Designing a minibinder against a HotDog ACOT-type domain

The surface covered by the binder was a largely hydrophobic stretch of β-strand with backbone groups free for pairing, together with a neighbouring helix, nearby loops and an arginine-bearing helix near the C-terminus. It belonged to a bacterial HotDog ACOT-type domain-containing protein.

Target sequence: MSSDPVRHPSQSFVESTHLVLPSDTNAVGGTFGGRIMQWMDIAAGISAGRHCGRPAVTVAVDQLHFARPIHLGDVVVVRAQVNHAGKSSMEVGVEVEREHAGSLVREHCLSGYFIFVAVDDQGRPMNVPPMEPQTEEEKRRFEDALRRRSRRLSSRSKA

Starting binder, 65 residues: MRKKLRIHLTYEDDEGPVSAEFDVDVRIDEDGDLYISAEMPEFDPRAQPLYLDVLIRVVDEYLPQ

Predicted complex (target, then binder):
Amino acid sequence: MSSDPVRHPSQSFVESTHLVLPSDTNAVGGTFGGRIMQWMDIAAGISAGRHCGRPAVTVAVDQLHFARPIHLGDVVVVRAQVNHAGKSSMEVGVEVEREHAGSLVREHCLSGYFIFVAVDDQGRPMNVPPMEPQTEEEKRRFEDALRRRSRRLSSRSKA
Amino acid sequence: MRKKLRIHLTYEDDEGPVSAEFDVDVRIDEDGDLYISAEMPEFDPRAQPLYLDVLIRVVDEYLPQ
């Protein structure tokens, strides 16, 4: 019914919130990196799925950056949104923030760009809807995503 | 510090042998910040389920505990 062949970045926005529990941490209260990766990958996958309406799978992560640690008791906010869609691929920008226990100030902790491919029942790539950025910020993210893709493709050398 | 890794995995499942290859770039900048990029150079649907496991292992290897 409302199948619009053109999508907008905001339609793919995902936010999830997690409280860091002892099972998420090492003995000194640092959160396992793998747990954070799972939270980011899940949020990014949901975001990609909102864009394409089908299952999508991760094929790359670009510029995963660890700026600040996350500790036991922190409230972690993960945000994901599609920056760019190609033929069958989507780049999802993911940002992770923390709030210390008892503080409402959020601090940036991790960021990264997850690359997803929409797949059919046989695991083959499928076309995704085109995406049209609407705001200046969305246009900037779109252009930055193109530059990241170009760098990634040029660095992919098989000598 | 910068390292470029090529991780090659082989295993067998019920459908026979699977061979997977992952390119990983690990960088620590002048401020000590860790950056990781990881990709399957050629998409392989049988190998794709291993992607997150590989990423997690790389993160755990280089992220200080």

Nothing was assayed: all structures and effects on binding were computed predictions. Below, target residues are always labelled as such, and all others belong to the binder.

The binder's third strand ran along the target's, with L34, I36, A38 and M40 making backbone hydrogen bonds to target F66, L64, V61 and V59, respectively. The binder's helix lay against both that target strand and the neighbouring helix. Each variant was made from the best design so far, the incumbent, and compared with it.

1. Q48→Y replaced a helix glutamine that rested against target V57 and hydrogen-bonded to the backbone of target T58. The predicted change in binding was a decrease. Tyrosine kept the contact with target V57 but not the hydrogen bond, and its ring may have been too bulky for the site. The starting design remained the incumbent.

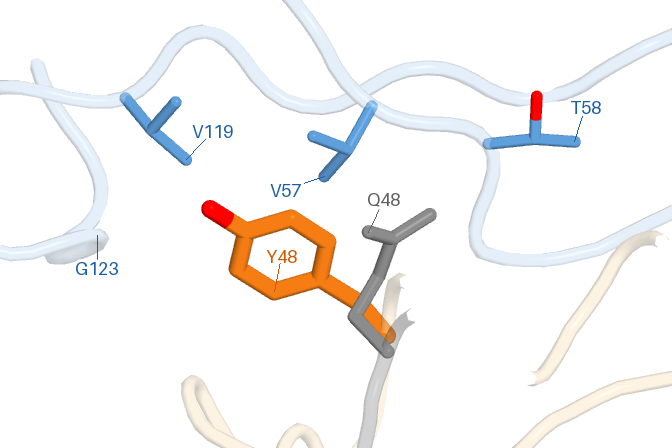
Q48→Y, with the old side chain in gray, the new one in orange and target V57, T58, V119 and G123 in blue. Dashes in these pictures mark polar contacts in a single prediction; some don't hold up in repeat predictions, and the text doesn't count them.

2. Y35→F removed the hydroxyl from a strand tyrosine that touched and hydrogen-bonded to target H65, while P41→L changed a loop proline that grazed target R156. With both, the modelled binder appeared to hold about as tightly, and neither was kept. F35 still lay against target H65, and L41 found no lasting partner. The tyrosine's hydrogen bond was probably dispensable.

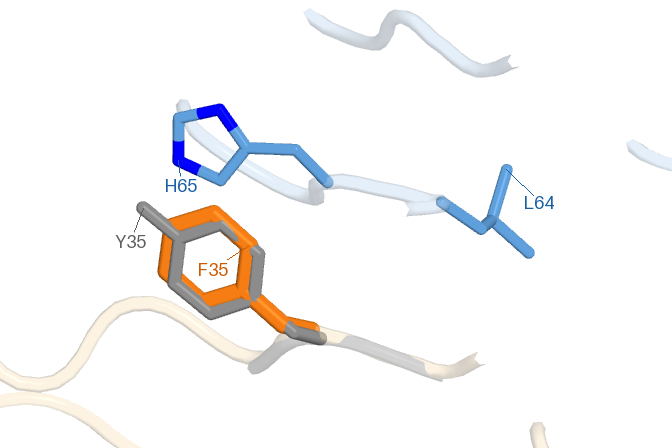
Y35→F beside target L64 and H65.

3. Q48→I changed the glutamine at target V57 and T58, and I56→Q changed a helix residue lying on target G34. Checked in silico, the pair looked like a downgrade. The hydrogen bond to target T58 vanished, although I48 and Q56 still touched target V57 and G34. I36 and Y51 also lost some packing. Either branching at 48 or polarity at 56 could have unsettled the helix.

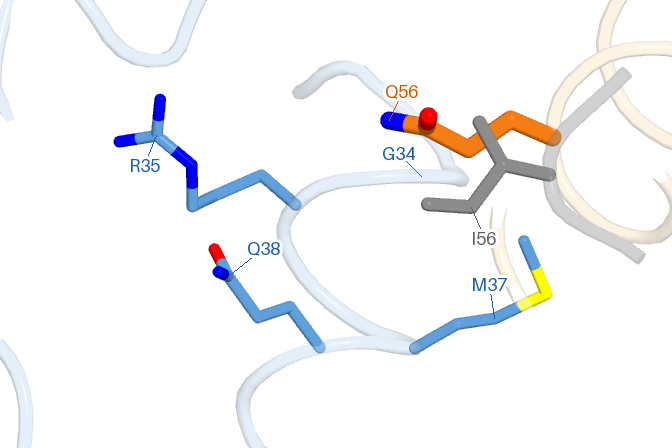
I56→Q near target G34, R35, M37 and Q38.

4. D33→S shortened a hydrogen-bonding partner of target H65. Alongside it, Y51→S removed a helix ring that covered target T58, V59 and A60 and hydrogen-bonded to the backbone of target V61. Together they greatly weakened predicted binding. S33 only brushed the target, S51 made no sustained contact, and Q48 lost its hydrogen bond. Losing the ring plausibly left a cavity, though its share of the damage was not isolated.

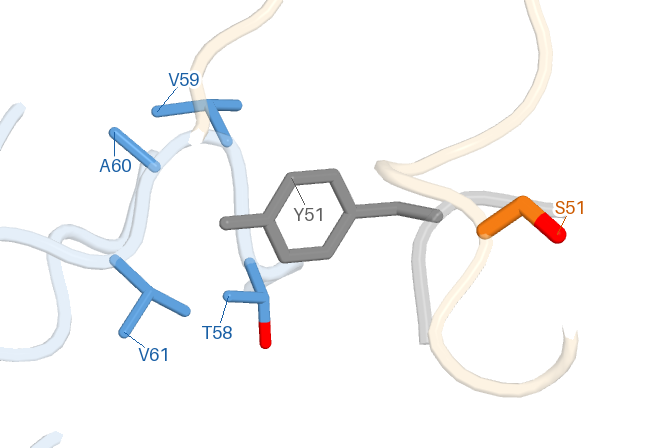
Y51→S with target T58, V59, A60 and V61.

5. D33→E lengthened the strand aspartate that touched and hydrogen-bonded to target H65. The computed change in binding was essentially none, so the incumbent stood. Glutamate made the same contacts, suggesting that a carboxylate could reach the histidine from either length of side chain.

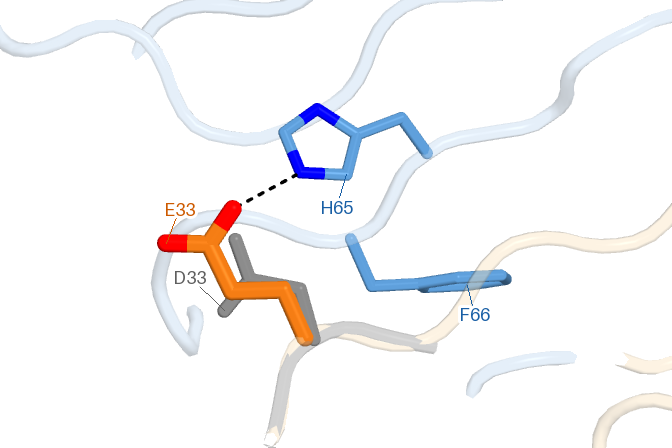
D33→E next to target H65 and F66.

6. Q48→N shortened the glutamine at target V57 and T58, and L55→R replaced a helix leucine nestled against target M37 and V61. With these, the binder was predicted to bind far less tightly. It could not be placed reliably on the target, so no new contacts could be read. Burying a charge among nonpolar side chains is costly, which made arginine the likelier, but unproven, cause.

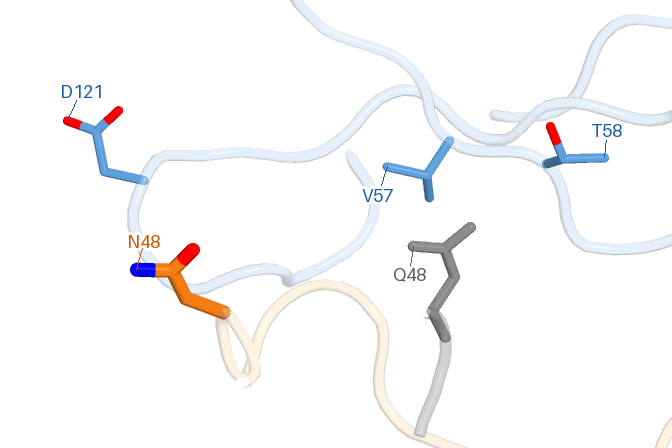
Q48→N near target V57, T58 and D121, with the variant laid onto the earlier design's pose.

7. I36→M altered a strand residue that paired with the backbone of target L64 and leaned on target L64 and F66. In silico, it looked like a step down. Methionine added a backbone bond to target Q63 but lost target F66, while I56 and D60 gained contacts with the target helix. The contacts alone did not explain the decline; a β-branched residue may have supported the strand better.

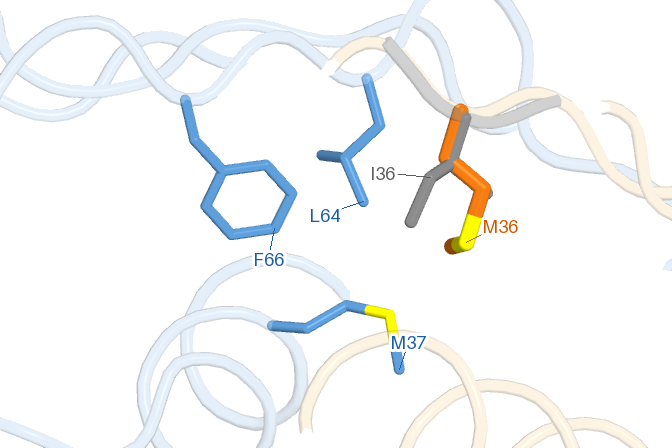
I36→M among target M37, L64 and F66.

8. V59→K replaced a helix valine seated against target G33, M37 and F66, and D60→S replaced an aspartate that skimmed target G33 and G34. The pair sharply weakened predicted binding. No dependable bound arrangement emerged. A long, charged lysine probably suited the valine's hydrophobic site poorly, although serine may have contributed.

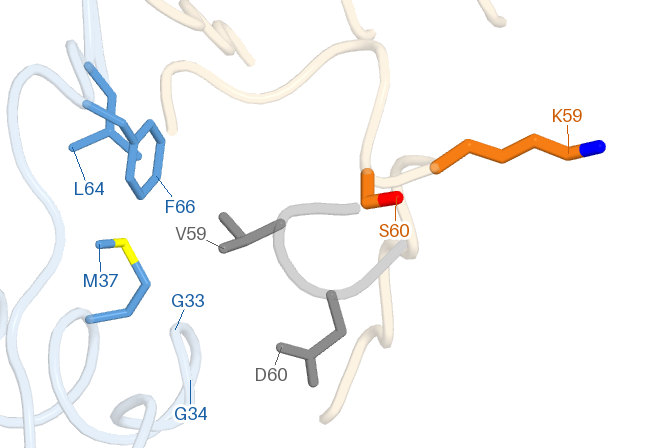
V59→K and D60→S near target G33, G34, M37 and F66, superimposed on the earlier design's pose.

9. R6→E reversed a charge on the first strand, at a residue with no regular target partner, and Y35→A removed the ring beside target H65. Predicted binding decreased. E6 remained unengaged, A35 merely grazed target L64, and I36 lost its packing there, while D29 gained a hydrogen bond to target H65. The missing ring was the more direct explanation, but the charge reversal could not be excluded.

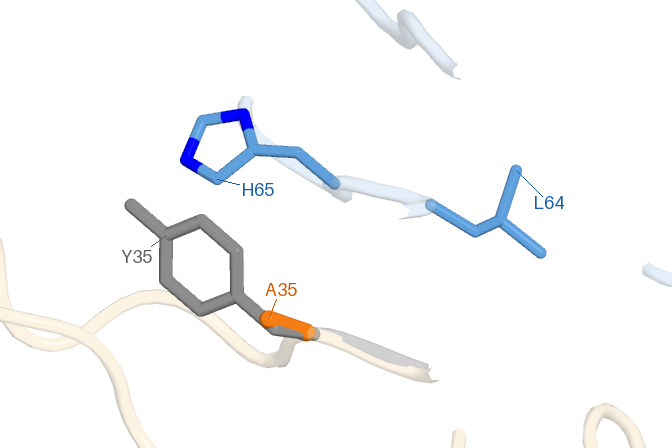
Y35→A beside target L64 and H65.

10. Y51→F took the hydroxyl from the tyrosine that covered target T58, V59 and A60 and hydrogen-bonded to the backbone of target V61. With it, the modelled binder appeared to bind more tightly, and this variant became the incumbent. Phenylalanine lay against that whole stretch, including target V61. E39 gained packing with target R156 and I56 with target M37, while I36 lost target F66. A buried hydroxyl must shed its water, and here the hydrogen bond apparently had not repaid that cost.

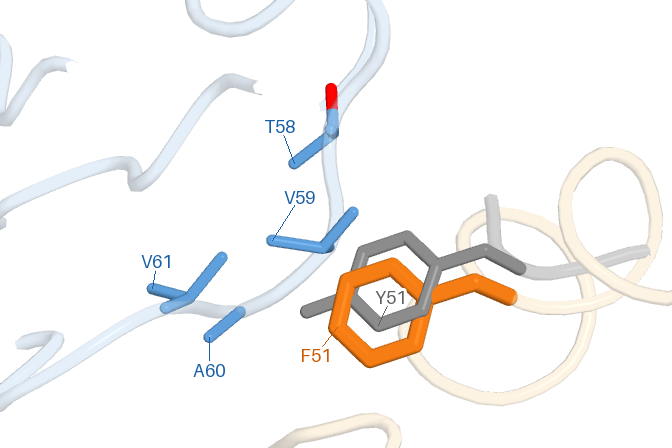
Y51→F against target T58, V59, A60 and V61.

11. Y35→F again changed the tyrosine bonded to target H65, now with L52→R at a helix leucine touching target D41. On computation, this looked like a wash, and neither replacement was carried forward. F35 kept its packing without the hydrogen bond, R52 formed a salt bridge with target D41, and I36 regained target F66. The ion pair may only have repaid its desolvation, or the two replacements may have offset each other.

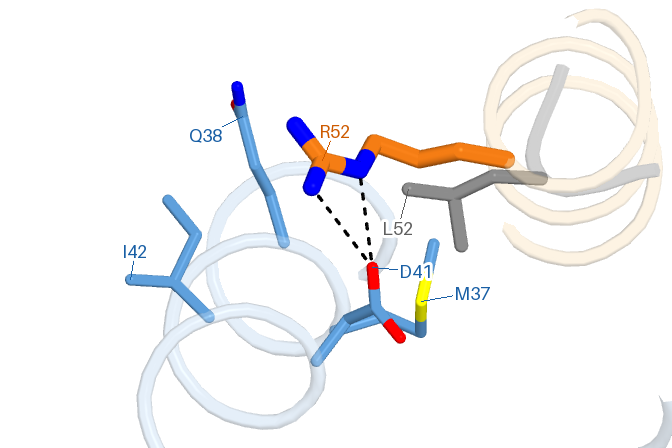
L52→R near target M37, Q38, D41 and I42.

12. F51→H put a polar ring in place of the phenylalanine spanning target T58 to V61, and L63→V shortened a loop residue touching target F66. The pair greatly weakened computed binding. V63 still reached target F66, but H51 made only glancing contacts, and Y35, E39 and I56 lost interactions. This pointed toward histidine fitting the nonpolar site poorly, without clearing valine.

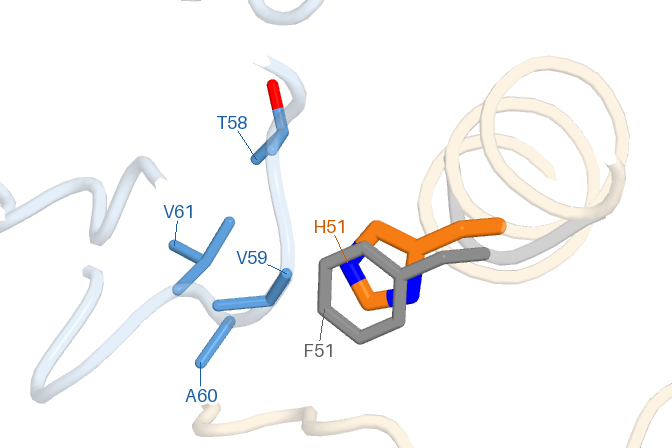
F51→H with target T58, V59, A60 and V61.

13. F51→H replaced the same ring over target T58 to V61, this time with V59→L, whose valine touched target G33 and F66 in the incumbent. The predicted change was a large decrease in binding. Neither new residue held a stable contact. Instead, L50 met target T58 and V59 and Q48 left target V57, suggesting that the helix had shifted. Histidine was the common suspect in this variant and the previous one, though neither tested it alone.

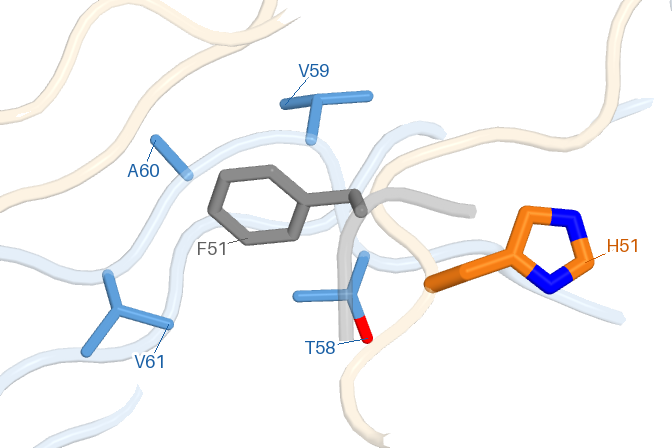
F51→H alongside the target strand from T58 to V61.

14. Q48→A trimmed the glutamine that touched target V57 and bonded to the backbone of target T58. D60→E lengthened an aspartate that now hydrogen-bonded to the backbone of target G33 and G34. With both, the binder was predicted to bind more tightly, and they joined F51 in a new incumbent. A48 kept only the contact with target V57, and E60 bonded only to target G34. Losing hydrogen bonds did not explain a gain. Both replacements generally favor helix formation and may have steadied the helix, but neither could be credited separately.

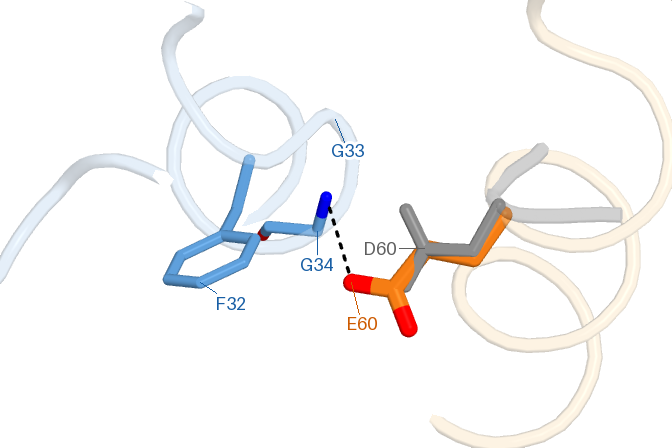
D60→E beside target F32, G33 and G34.

15. A48→K placed a long, charged side chain where alanine met target V57. Checked in silico, it looked like a downgrade. Lysine still touched target V57, but E39 lost its packing with target R156, and L52 and I56 came away from target M37. As with tyrosine earlier, extra bulk here may have disturbed the seating of the helix.

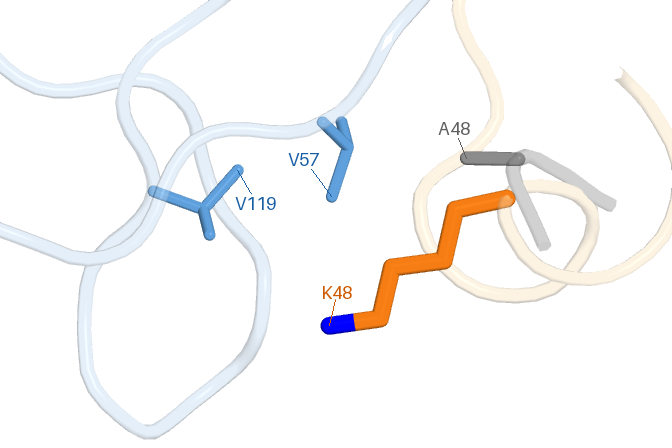
A48→K near target V57 and V119.

16. P41→N replaced the loop proline, by now resting against target R156, and V59→L enlarged the valine at target G33, M37 and F66. The pair weakened predicted binding. N41 scarcely reached target R156, L59 lost target G33, and E60 lost its bond to target G34. Leucine may have pushed the helix outward, or the loop may have loosened without proline.

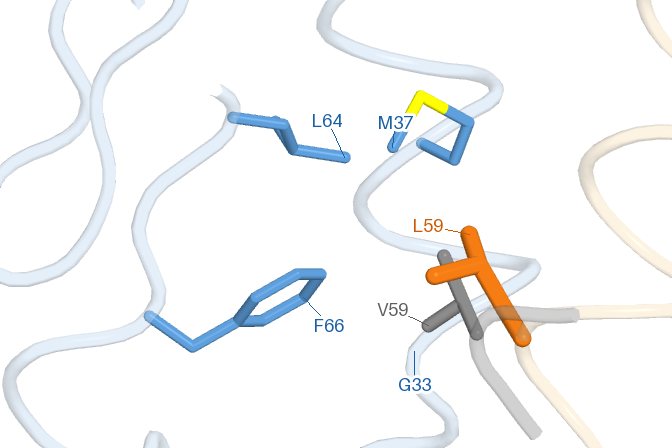
Binder V59→L among target G33, M37, L64 and F66.

17. F51→Q exchanged the ring over target T58 to V61 for an amide, and E60→Y removed the glutamate bonded to target G34. Computed binding showed a large decrease. Q51 hydrogen-bonded to the backbone of target V59 but covered only target V59 and A60, while Y60 just brushed target F32. The new bond seemed a poor substitute for the ring, although the loss at 60 may also have mattered.

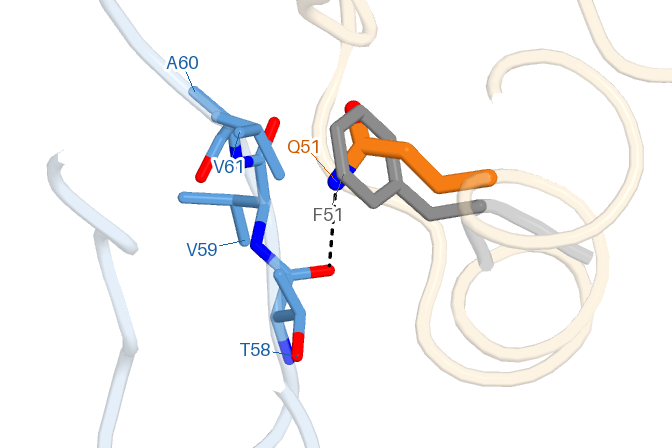
F51→Q with target T58, V59, A60 and V61.

18. F51→N changed only the phenylalanine covering target T58 to V61. With it, the modelled binder appeared to bind far less tightly. Asparagine held no persistent contact, L50 moved onto target T58, and A48, V59 and E60 all lost interactions. This single replacement supported the inference that the large nonpolar ring positioned the whole helix.

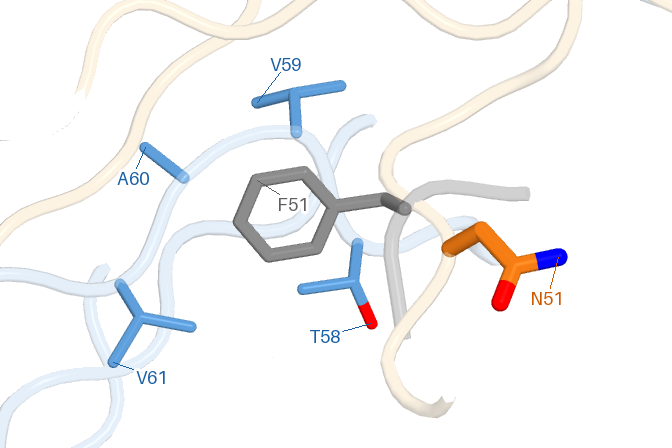
F51→N facing target T58, V59, A60 and V61.

19. I36→V shortened the strand isoleucine that paired with and leaned on target L64. In silico, it looked like an even trade, and the incumbent stayed. Valine lost that packing but kept the backbone bond and added one to target Q63. L52 and I56 gained target Q38, while L52 lost target M37 and V59 lost target G33. Unlike methionine, valine retained β-branching, which may explain why it was tolerated.

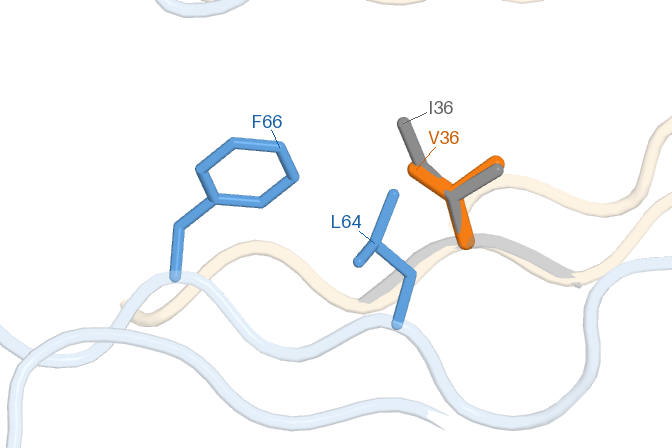
I36→V beside target L64 and F66.

The best design overall was variant 14, carrying Q48→A, Y51→F and D60→E. It was predicted to bind far better than the starting design, and its interface was modelled with confidence.

Final sequence: MRKKLRIHLTYEDDEGPVSAEFDVDVRIDEDGDLYISAEMPEFDPRAAPLFLDVLIRVVEEYLPQ

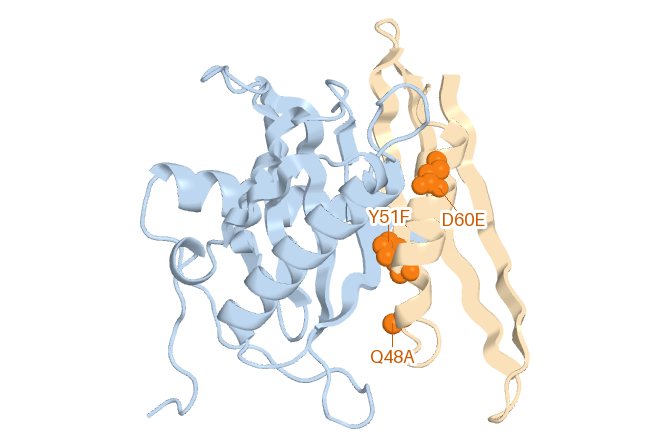
The final complex, with the target in pale blue, the binder in pale orange and the side chains that differ from the start as orange spheres.

Against this target, the predictions favored a binder strand, residues 34 to 40, paired with the backbone of target V59 to F66. Along it, they preferred isoleucine or valine to methionine at 36. Beside target H65, they accepted either acidic residue at 33 and probably preferred an aromatic ring at 35. The salt bridge from E39 to target R156 and the contacts of F43 with target V57, V59 and P125 were present in both the starting and final designs, but those binder positions were never varied.

On the helix, the clearest preference was for phenylalanine at 51, over target T58 to V61. Tyrosine was less favorable, and every variant with a smaller polar residue there was predicted to bind far worse. Less certainly, since most evidence came from paired replacements, the predictions favored a small residue at 48, nonpolar residues at 55 and 56 against target M37, a compact valine at 59, and glutamate at 60 reaching the backbone of target G34. They argued against bulk at 48, positive charges at 55 or 59, and trading hydrophobic coverage at 51 for a hydrogen bond.